Client: The target is a plasmid stabilisation system protein from Capnocytophaga: MKVKWTQEAERNYNDTLDYWDERNGSFSYSDKITKALIDLEKEISIDPYALSYYNKDLNIYRRTILKGKFLVYYKVDKEKNIIEIRHFRSSKQKPLF

The starting nanobody, numbered sequentially along the chain, is: EVQLVESGGGLVQPGRSLTLSCAASGFTVKNSLMGWYRQAPGKQRELVAAIVRPETYYADSVKGRFTISRDNAKNSIYLQMNSLRPEDTALYYCALAHGLRLEMGEDDVDYWGQGTQVTVSS

Backbone model:
């Protein structure tokens, strides 16, 4: 399935990387975040349901990366064969669920 | 606004090297998924290399010969092309894509540069 990102999710991602780059003075941790997200995007493109949690009321899937440090929320449109990443959050933020 | 300006193309002999540059404005290259495409006459445009730090991708036809790199201070990406062959002759495009899929399709590309011509001929 094709994976797309909303503008909101791209902003979440960029802001997160910029935060850690600034805080640490290096790319070491933000590179780990990006590598984990690249792997997650590939995995969900093949099977969006495996290892995910689903909220029926929101009709949204959630996966985590980096031992639960970050949450990735996405919708699945089977008719269009599209997965849309809607939100990217730190586990320190209030989760959607 | 987003602009991508390629430079560094030219006519070279087989076995020689060229470096392509893509100067970006309107966004920062630091976290962006960017790549180089090429289009030879009569052929479809094809992905050559892509970068979203720390990861890179190379088409099989260029692995070991081409290197994509990023310079955050100059807000630019580069394509170092070594051991050039006649079949590398093409118009080379810089691209900015959304998402993180390194093996991007053209439908993932949000912005294209104007292209720079590379001609490899004896």
């Amino acid at each position: 399935m094709k994976v797309k990102w909303t503008q909101e999710a791209e902003r979440n991602y960029n802001d997160t990387l910029d935060y850690w780059d600034e805080r640490n003075g290096s790319f070491s941790y933000s590179d780990k975040i990006t590598k984990a997200l690249i792997d997650l995007e590939k995995e969900i493109s093949i099977d969006p349901y495996a290892l995910s949690y689903y909220n029926k009321d929101l009709n949204i899937y959630r996966r985590t990366i980096l031992k639960g440090k970050f949450l990735v929320y996405y919708k699945v449109d089977k008719e269009k064969n599209i997965i849309e990443i809607r939100h990217f959050r730190s586990s320190k933020q209030k989760p959607l669920f | 606004e987003v602009q991508l300006v390629e430079s560094g193309g030219g006519l070279v002999q087989p076995g020689r090297s060229l470096t392509l540059s893509c100067a970006a404005s309107g966004f920062t290259v630091k976290n962006s998924l960017m790549g180089w495409y090429r289009q030879a006459p009569g052929k479809q445009r094809e992905l050559v290399a892509a970068i979203v730090r720390p990861e890179t991708y190379y088409a099989d036809s260029v692995k070991g010969r081409f290197t994509i790199s990023r310079d955050n201070a100059k807000n630019s990406i580069y394509l170092q092309m070594n051991s050039l062959r006649p079949e590398d002759t093409a118009l080379y495009y810089c691209a900015l894509a959304h998402g993180l899929r390194l093996e991007m399709g053209e439908d993932d590309v949000d912005y294209w540069g104007q292209g720079t011509q590379v001609t490899v001929s004896s």

Consultant: Every binding outcome here comes from scoring the interface of a predicted structure, so neither structures nor outcomes are measured.

Client: What does the first trial, Asn31Leu + Val52Leu, do to the binder?

Consultant: Asn31 in CDR1 hydrogen-bonds to target Asn14 and Asp18 and touches Leu17, while Val52 in CDR2 rests against target Ile38. The pair is predicted to destabilize the complex greatly, so the starting design remains the reference. No reliable pose emerges. Leucine's inability to form side-chain hydrogen bonds is one possible cause.

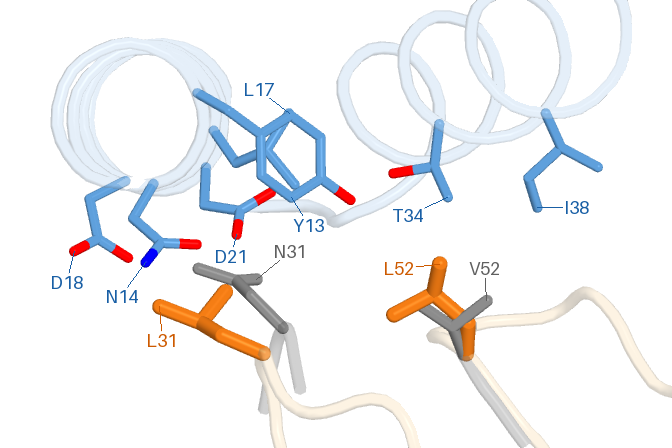
Asn31Leu + Val52Leu near target Asn14, Asp18 and Ile38, with old side chains gray, new ones orange and target residues blue. Dashes in these pictures mark polar contacts in a single prediction; only those that persist from model to model count as bonds in the text.

Client: What about Thr28Ser + His98Phe?

Consultant: Thr28 in CDR1 has no lasting contact, and His98 in CDR3 only grazes target Lys4 and Glu10. This trial is expected to enhance affinity and becomes the reference. Phe98 lies against target Gln7 and Glu10, while Ser28 finds no partner. The ring's packing may explain the gain, though the substitutions come together.

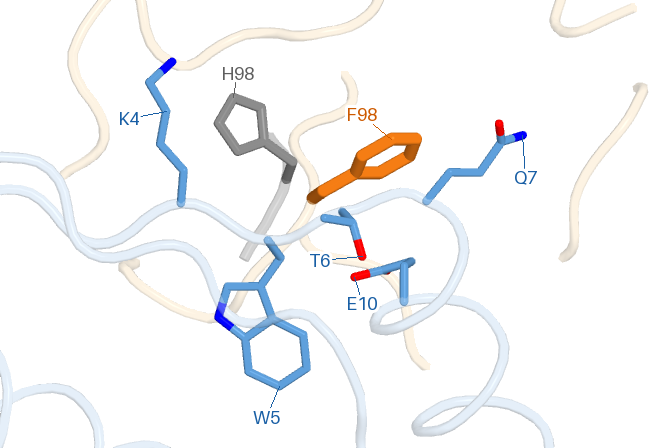
His98Phe beside target Lys4, Gln7 and Glu10.

Client: How does Asn31Pro + Glu55Thr + Phe98Pro fare?

Consultant: Asn31 bonds to target Asn14 and Asp18, Glu55 in CDR2 touches target Ile38, and Phe98 meets target Gln7 and Glu10. A large reduction in affinity is expected. The binder shifts: Pro31 merely touches target Asn14, Pro98 disengages, and Thr55 hydrogen-bonds to target Asp31. The prolines may distort their loops as well as removing contacts.

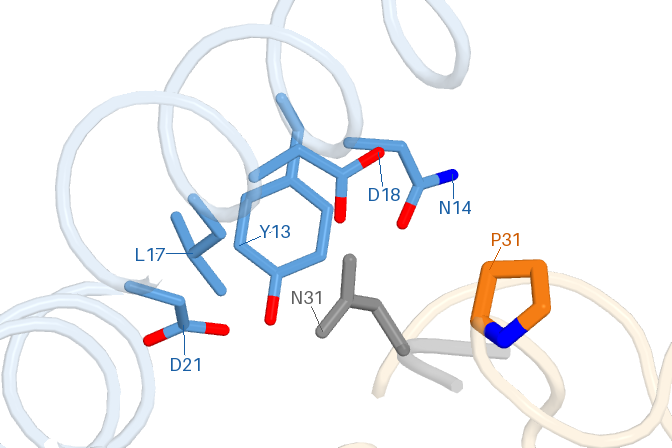
Asn31Pro beside target Asn14, Leu17 and Asp18.

Client: And Lys30Leu + Ser32Arg, both in CDR1?

Consultant: Lys30 forms salt bridges with target Asp18 and Asp21 and leans on target Phe27; Ser32 brushes target Glu10. The complex is predicted to be strongly destabilized. Arg32 gains a salt bridge to target Glu10 and a hydrogen bond to Asn14, but binder Asn31 loses its own bond to Asn14, and Leu30 keeps only the Phe27 contact. The new bonds apparently cannot repay those losses.

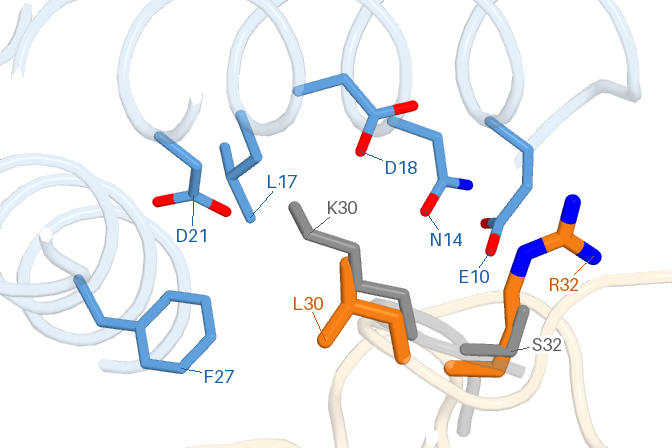
Lys30Leu + Ser32Arg with target Glu10, Asn14, Asp18 and Asp21.

Client: What happens with Arg53Phe + Gly99Pro?

Consultant: Arg53 in CDR2 pairs with target Asp21 and Asp31, hydrogen-bonds to Ser30 and touches Phe27. The backbone of Gly99 in CDR3 bonds to target Glu10. These substitutions are expected to reduce affinity sharply. There is no trustworthy pose to inspect, but phenylalanine lacks the positive charge and proline lacks a backbone hydrogen-bond donor, so either could contribute.

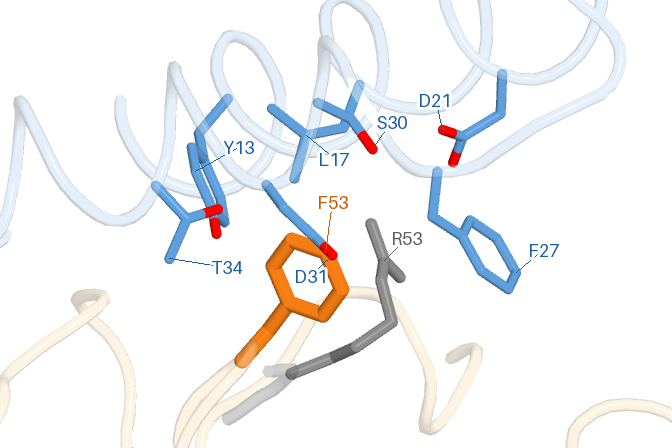
Arg53Phe laid onto the reference pose, near target Asp21, Ser30 and Asp31.

Client: What comes of Phe98His + Asp107Glu?

Consultant: Phe98 sits against target Gln7 and Glu10, and Asp107 in CDR3 forms a salt bridge with target Lys2. The trial is predicted to destabilize the complex. His98 makes only glancing contact, and Glu107 touches Lys2 without the bridge. Keeping the charge may not suffice when the side chain lengthens, although that effect is not isolated.

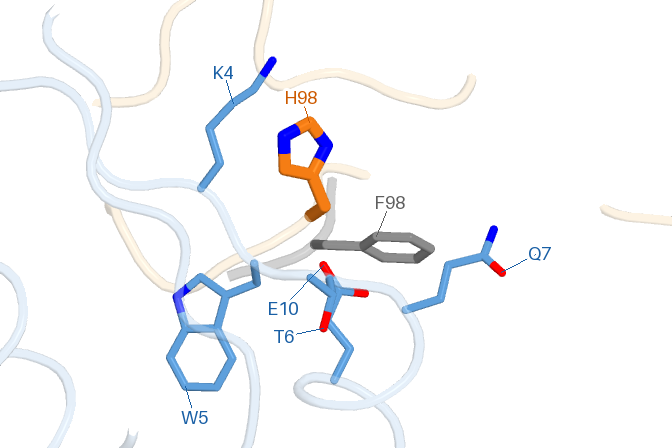
Phe98His near target Lys4, Gln7 and Glu10.

Client: How about Lys30Glu + Asn31Pro + Arg101Gln?

Consultant: Lys30 pairs with target Asp18 and Asp21, Asn31 bonds to target Asn14 and Asp18, and Arg101 in CDR3 skims target Glu41. Affinity is expected to be greatly reduced. Gln101 makes a backbone hydrogen bond to Glu41, and Pro31 one to target Tyr13, but the asparagine's bonds are gone. Glu30 also puts negative charge beside both aspartates, which probably repel it.

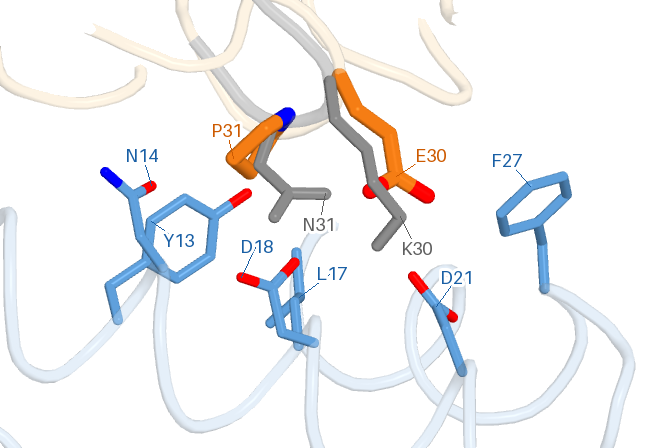
Lys30Glu + Asn31Pro with target Tyr13, Asp18 and Asp21.

Client: What does Phe98His + Leu100His do?

Consultant: Phe98 contacts target Gln7 and Glu10, while Leu100 in CDR3 nestles among target Trp5, Tyr13, Leu37 and Ile38. Severe destabilization of the complex is predicted. His100 hydrogen-bonds to target Tyr13 and Glu41 but loses Leu37, His98 moves to target Lys4, and binder Gly99 loses its backbone bond. A polar ring probably suits this hydrophobic patch poorly, even with new hydrogen bonds.

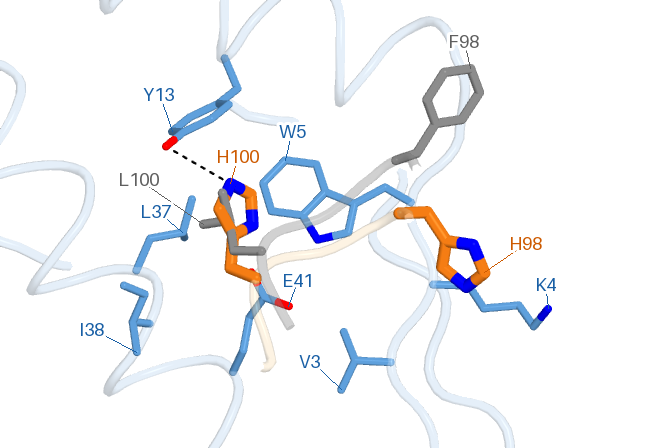
Phe98His + Leu100His among target Lys4, Trp5, Tyr13, Leu37 and Glu41.

Client: And Lys30Phe + Leu100Ile?

Consultant: Lys30 bridges to target Asp18 and Asp21, and Leu100 occupies that hydrophobic patch. This pair is expected to reduce affinity. Ile100 keeps the leucine's hydrophobic partners, whereas Phe30 touches only target Phe27. The missing salt bridges seem the likelier cause, though isoleucine's different branching could matter.

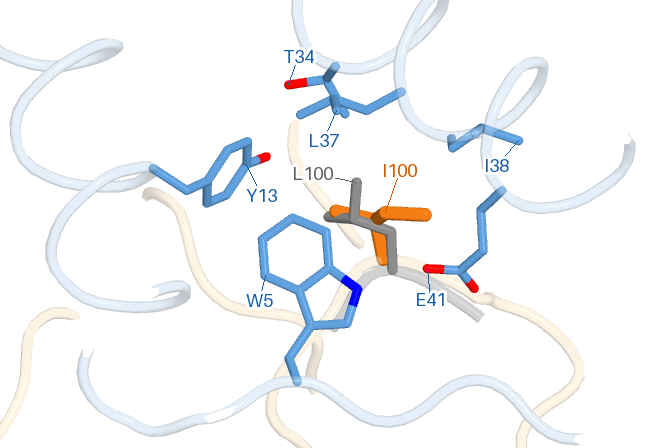
Leu100Ile among target Trp5, Tyr13, Leu37 and Ile38.

Client: Where does Arg53Tyr + Phe98Glu lead?

Consultant: Arg53 links target Asp21 and Asp31, and Phe98 lies on target Gln7 and Glu10. The substitutions are predicted to destabilize the complex greatly. The pose is too uncertain to give contacts. Removing a positive charge and adding a negative one, both near target acids, plausibly works against binding.

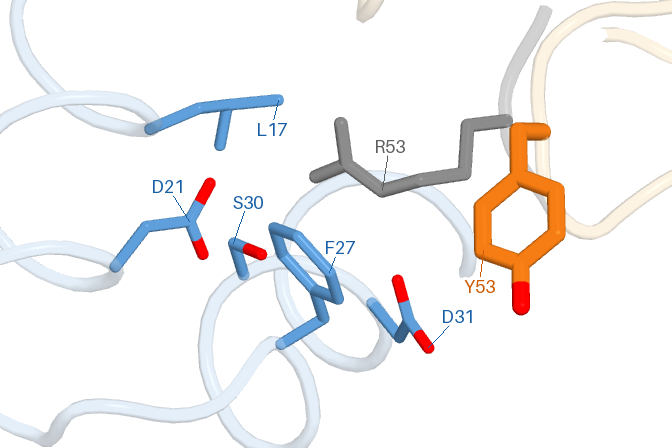
Arg53Tyr with target Asp21, Phe27, Ser30 and Asp31.

Client: What about Pro54Val + Gly105Glu?

Consultant: Pro54 in CDR2 touches target Asp31 and Lys35; Gly105 in CDR3 has no regular partner. Together the substitutions are predicted to stabilize the complex, and both enter the reference. Val54 keeps the Asp31 contact, and Glu105 forms a salt bridge with target Lys2. Binder Asn31 also gains a backbone bond to target Tyr13. The added charge pair, a subtly resettled CDR2, or both could be responsible.

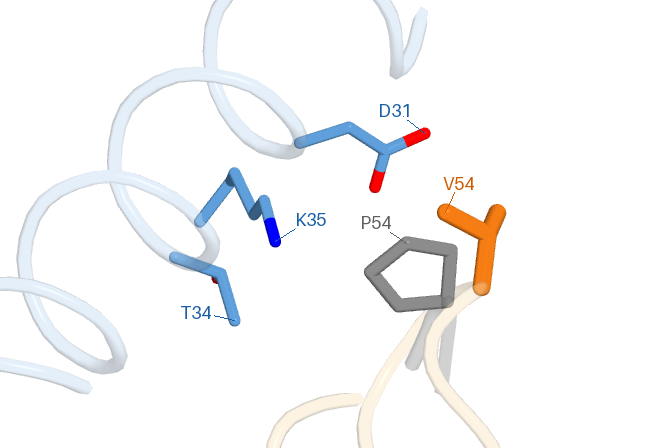
Pro54Val beside target Asp31, Thr34 and Lys35.

Client: How does Asn31Asp + Asp107Leu + Asp108Pro compare?

Consultant: Asn31 bonds to target Tyr13, Asn14 and Asp18, while Asp107 and Asp108 in CDR3 both pair with target Lys2. Expected affinity is much reduced. The binder's new Asp31 sits near target Asp18 and Asp21, and neither Leu107 nor Pro108 holds a contact. Repulsion in one place probably compounds lost attraction in the other.

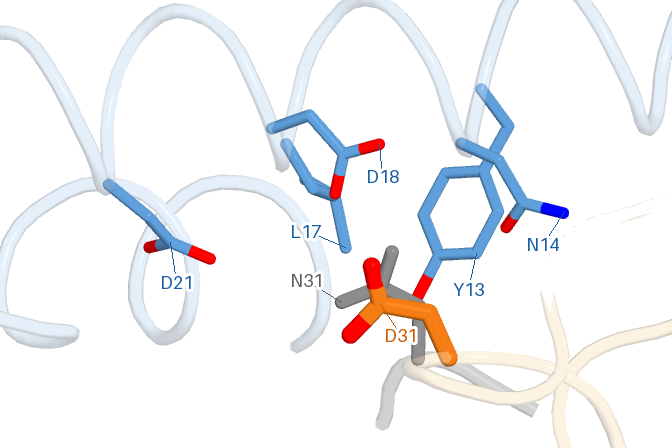
Asn31Asp near target Asn14, Asp18 and Asp21.

Client: And Asn31Asp + Arg53Val?

Consultant: Asn31 has those same bonds, and Arg53 engages target Asp21, Ser30 and Asp31 while touching Leu17 and Thr34. This trial is predicted to destabilize the complex heavily. Binder Asp31 keeps the backbone bond to target Tyr13 but faces the like charge of Asp18. Val53 touches target Asp31 and Thr34 without any salt bridge. Both changes likely weaken the match to this acidic surface.

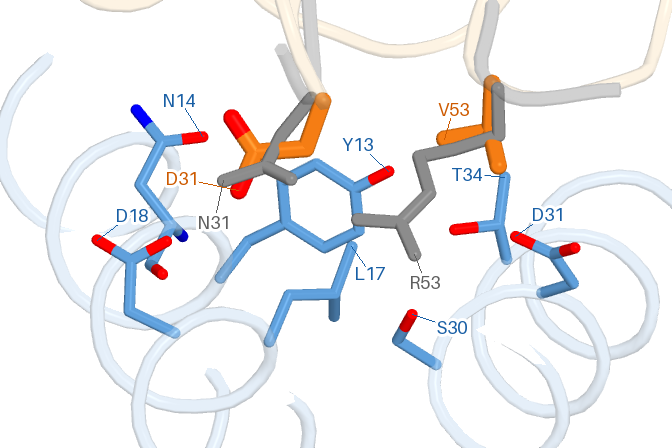
Asn31Asp + Arg53Val with target Tyr13, Asp18, Asp31 and Thr34.

Client: What follows from Thr56Ile + Arg101Asn + Asp110Asn?

Consultant: Thr56 in CDR2 and Asp110 in CDR3 make no persistent contact, and Arg101 now lies near target Lys2. Enhanced affinity is expected, making this the reference. Asn101 grazes target Glu41, while Ile56 and Asn110 have no stable partners. Binder Ser32 gains a hydrogen bond to target Glu10, and Asn31 one to the backbone of target Asn14. Relieving repulsion with Lys2 may help, but no single substitution can take the credit.

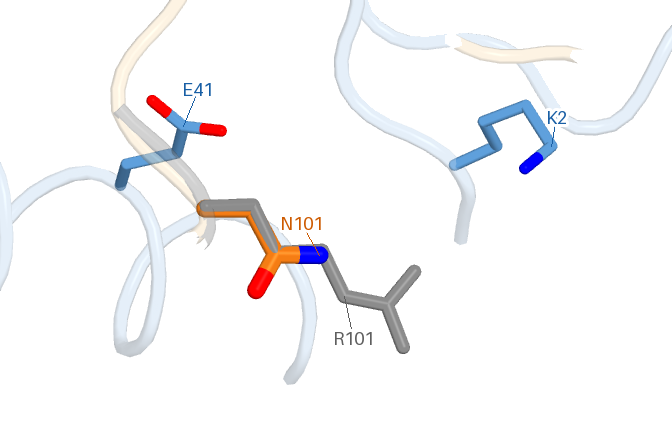
Arg101Asn with target Lys2 and Glu41.

Client: What is the result of Val54Ser + Phe98His?

Consultant: Val54 touches target Asp31, and Phe98 still meets target Gln7 and Glu10. Predicted stability is essentially unchanged, so the reference stays. Ser54 scarcely reaches Asp31, but His98 hydrogen-bonds to target Glu10 and the backbone of Trp5. Those bonds may offset the lost packing and the contacts that binder Asn31 gives up.

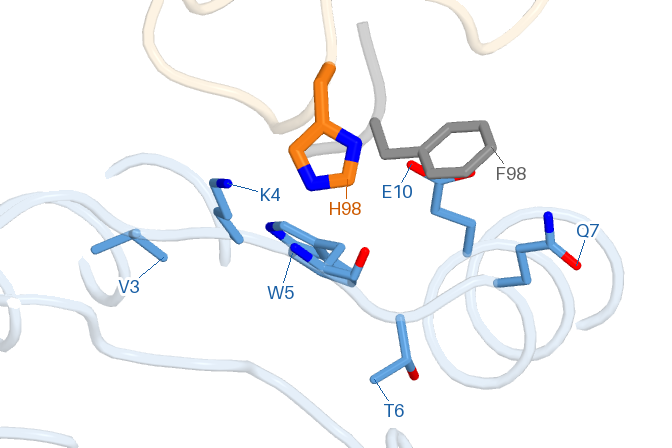
Phe98His beside target Lys4, Trp5 and Glu10.

Client: And Ser32Ala + Phe98His?

Consultant: Ser32 hydrogen-bonds to target Glu10, which Phe98 also touches along with Gln7. Affinity is expected to stay about level, and the reference is kept. Ala32 loses contact, His98 rests on target Lys4, and binder Gly99 loses its bond to Glu10. The contacts do not explain why these losses are tolerated.

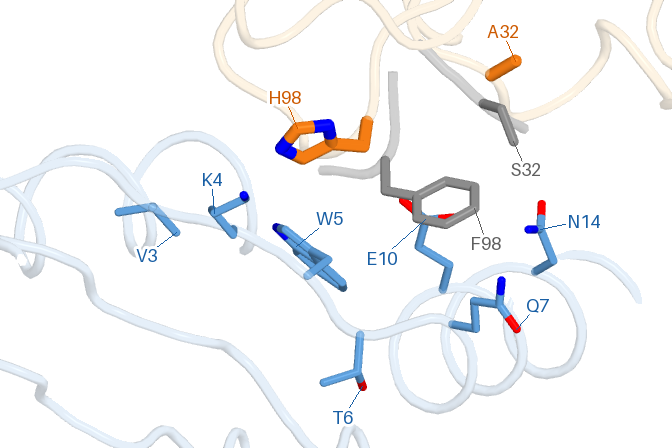
Ser32Ala + Phe98His with target Lys4, Gln7, Glu10 and Asn14.

Client: Which design is best overall?

Consultant: It carries Thr28Ser + Pro54Val + Thr56Ile + His98Phe + Arg101Asn + Gly105Glu + Asp110Asn. Its interface is confidently modelled, and the combination is expected to enhance affinity greatly over the start. Its sequence is: EVQLVESGGGLVQPGRSLTLSCAASGFSVKNSLMGWYRQAPGKQRELVAAIVRVEIYYADSVKGRFTISRDNAKNSIYLQMNSLRPEDTALYYCALAFGLNLEMEEDDVNYWGQGTQVTVSS

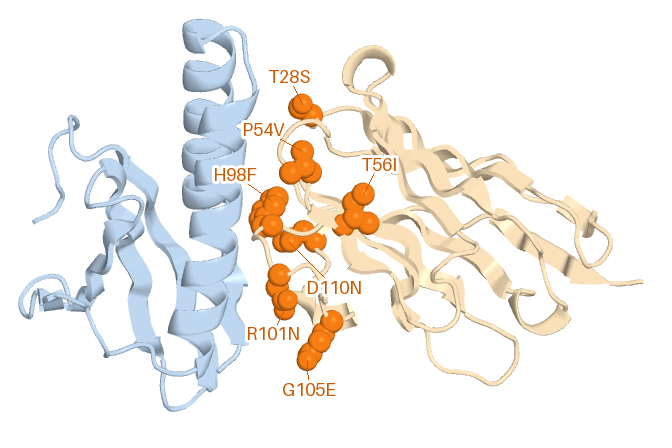
The whole final complex, with the target pale blue, the binder pale orange and side chains that differ from the start as orange spheres.

Client: What does this target want from a binder?

Consultant: The predictions favor positive side chains facing its acidic helical surface: binder Lys30 at target Asp18 and Asp21, and binder Arg53 at target Asp21 and Asp31. Beside them, they favor neutral, polar Asn31, which hydrogen-bonds to target Asn14 and Asp18. Every trial replacing one of these three is expected to reduce affinity, though always in company with other substitutions.

In CDR3, they favor hydrophobic Leu100 against target Trp5, Tyr13, Leu37 and Ile38, with acidic residues at binder positions 105, 107 and 108 around target Lys2 and perhaps a neutral residue at 101. Phe98 fits against target Gln7 and Glu10, although variants with histidine there can match the best design.

They argue against acids at binder positions 30 and 31, a polar ring at 100, and trading salt bridges for hydrophobic contact. Prolines introduced into the contacting loops also appear only in trials predicted to destabilize the complex greatly.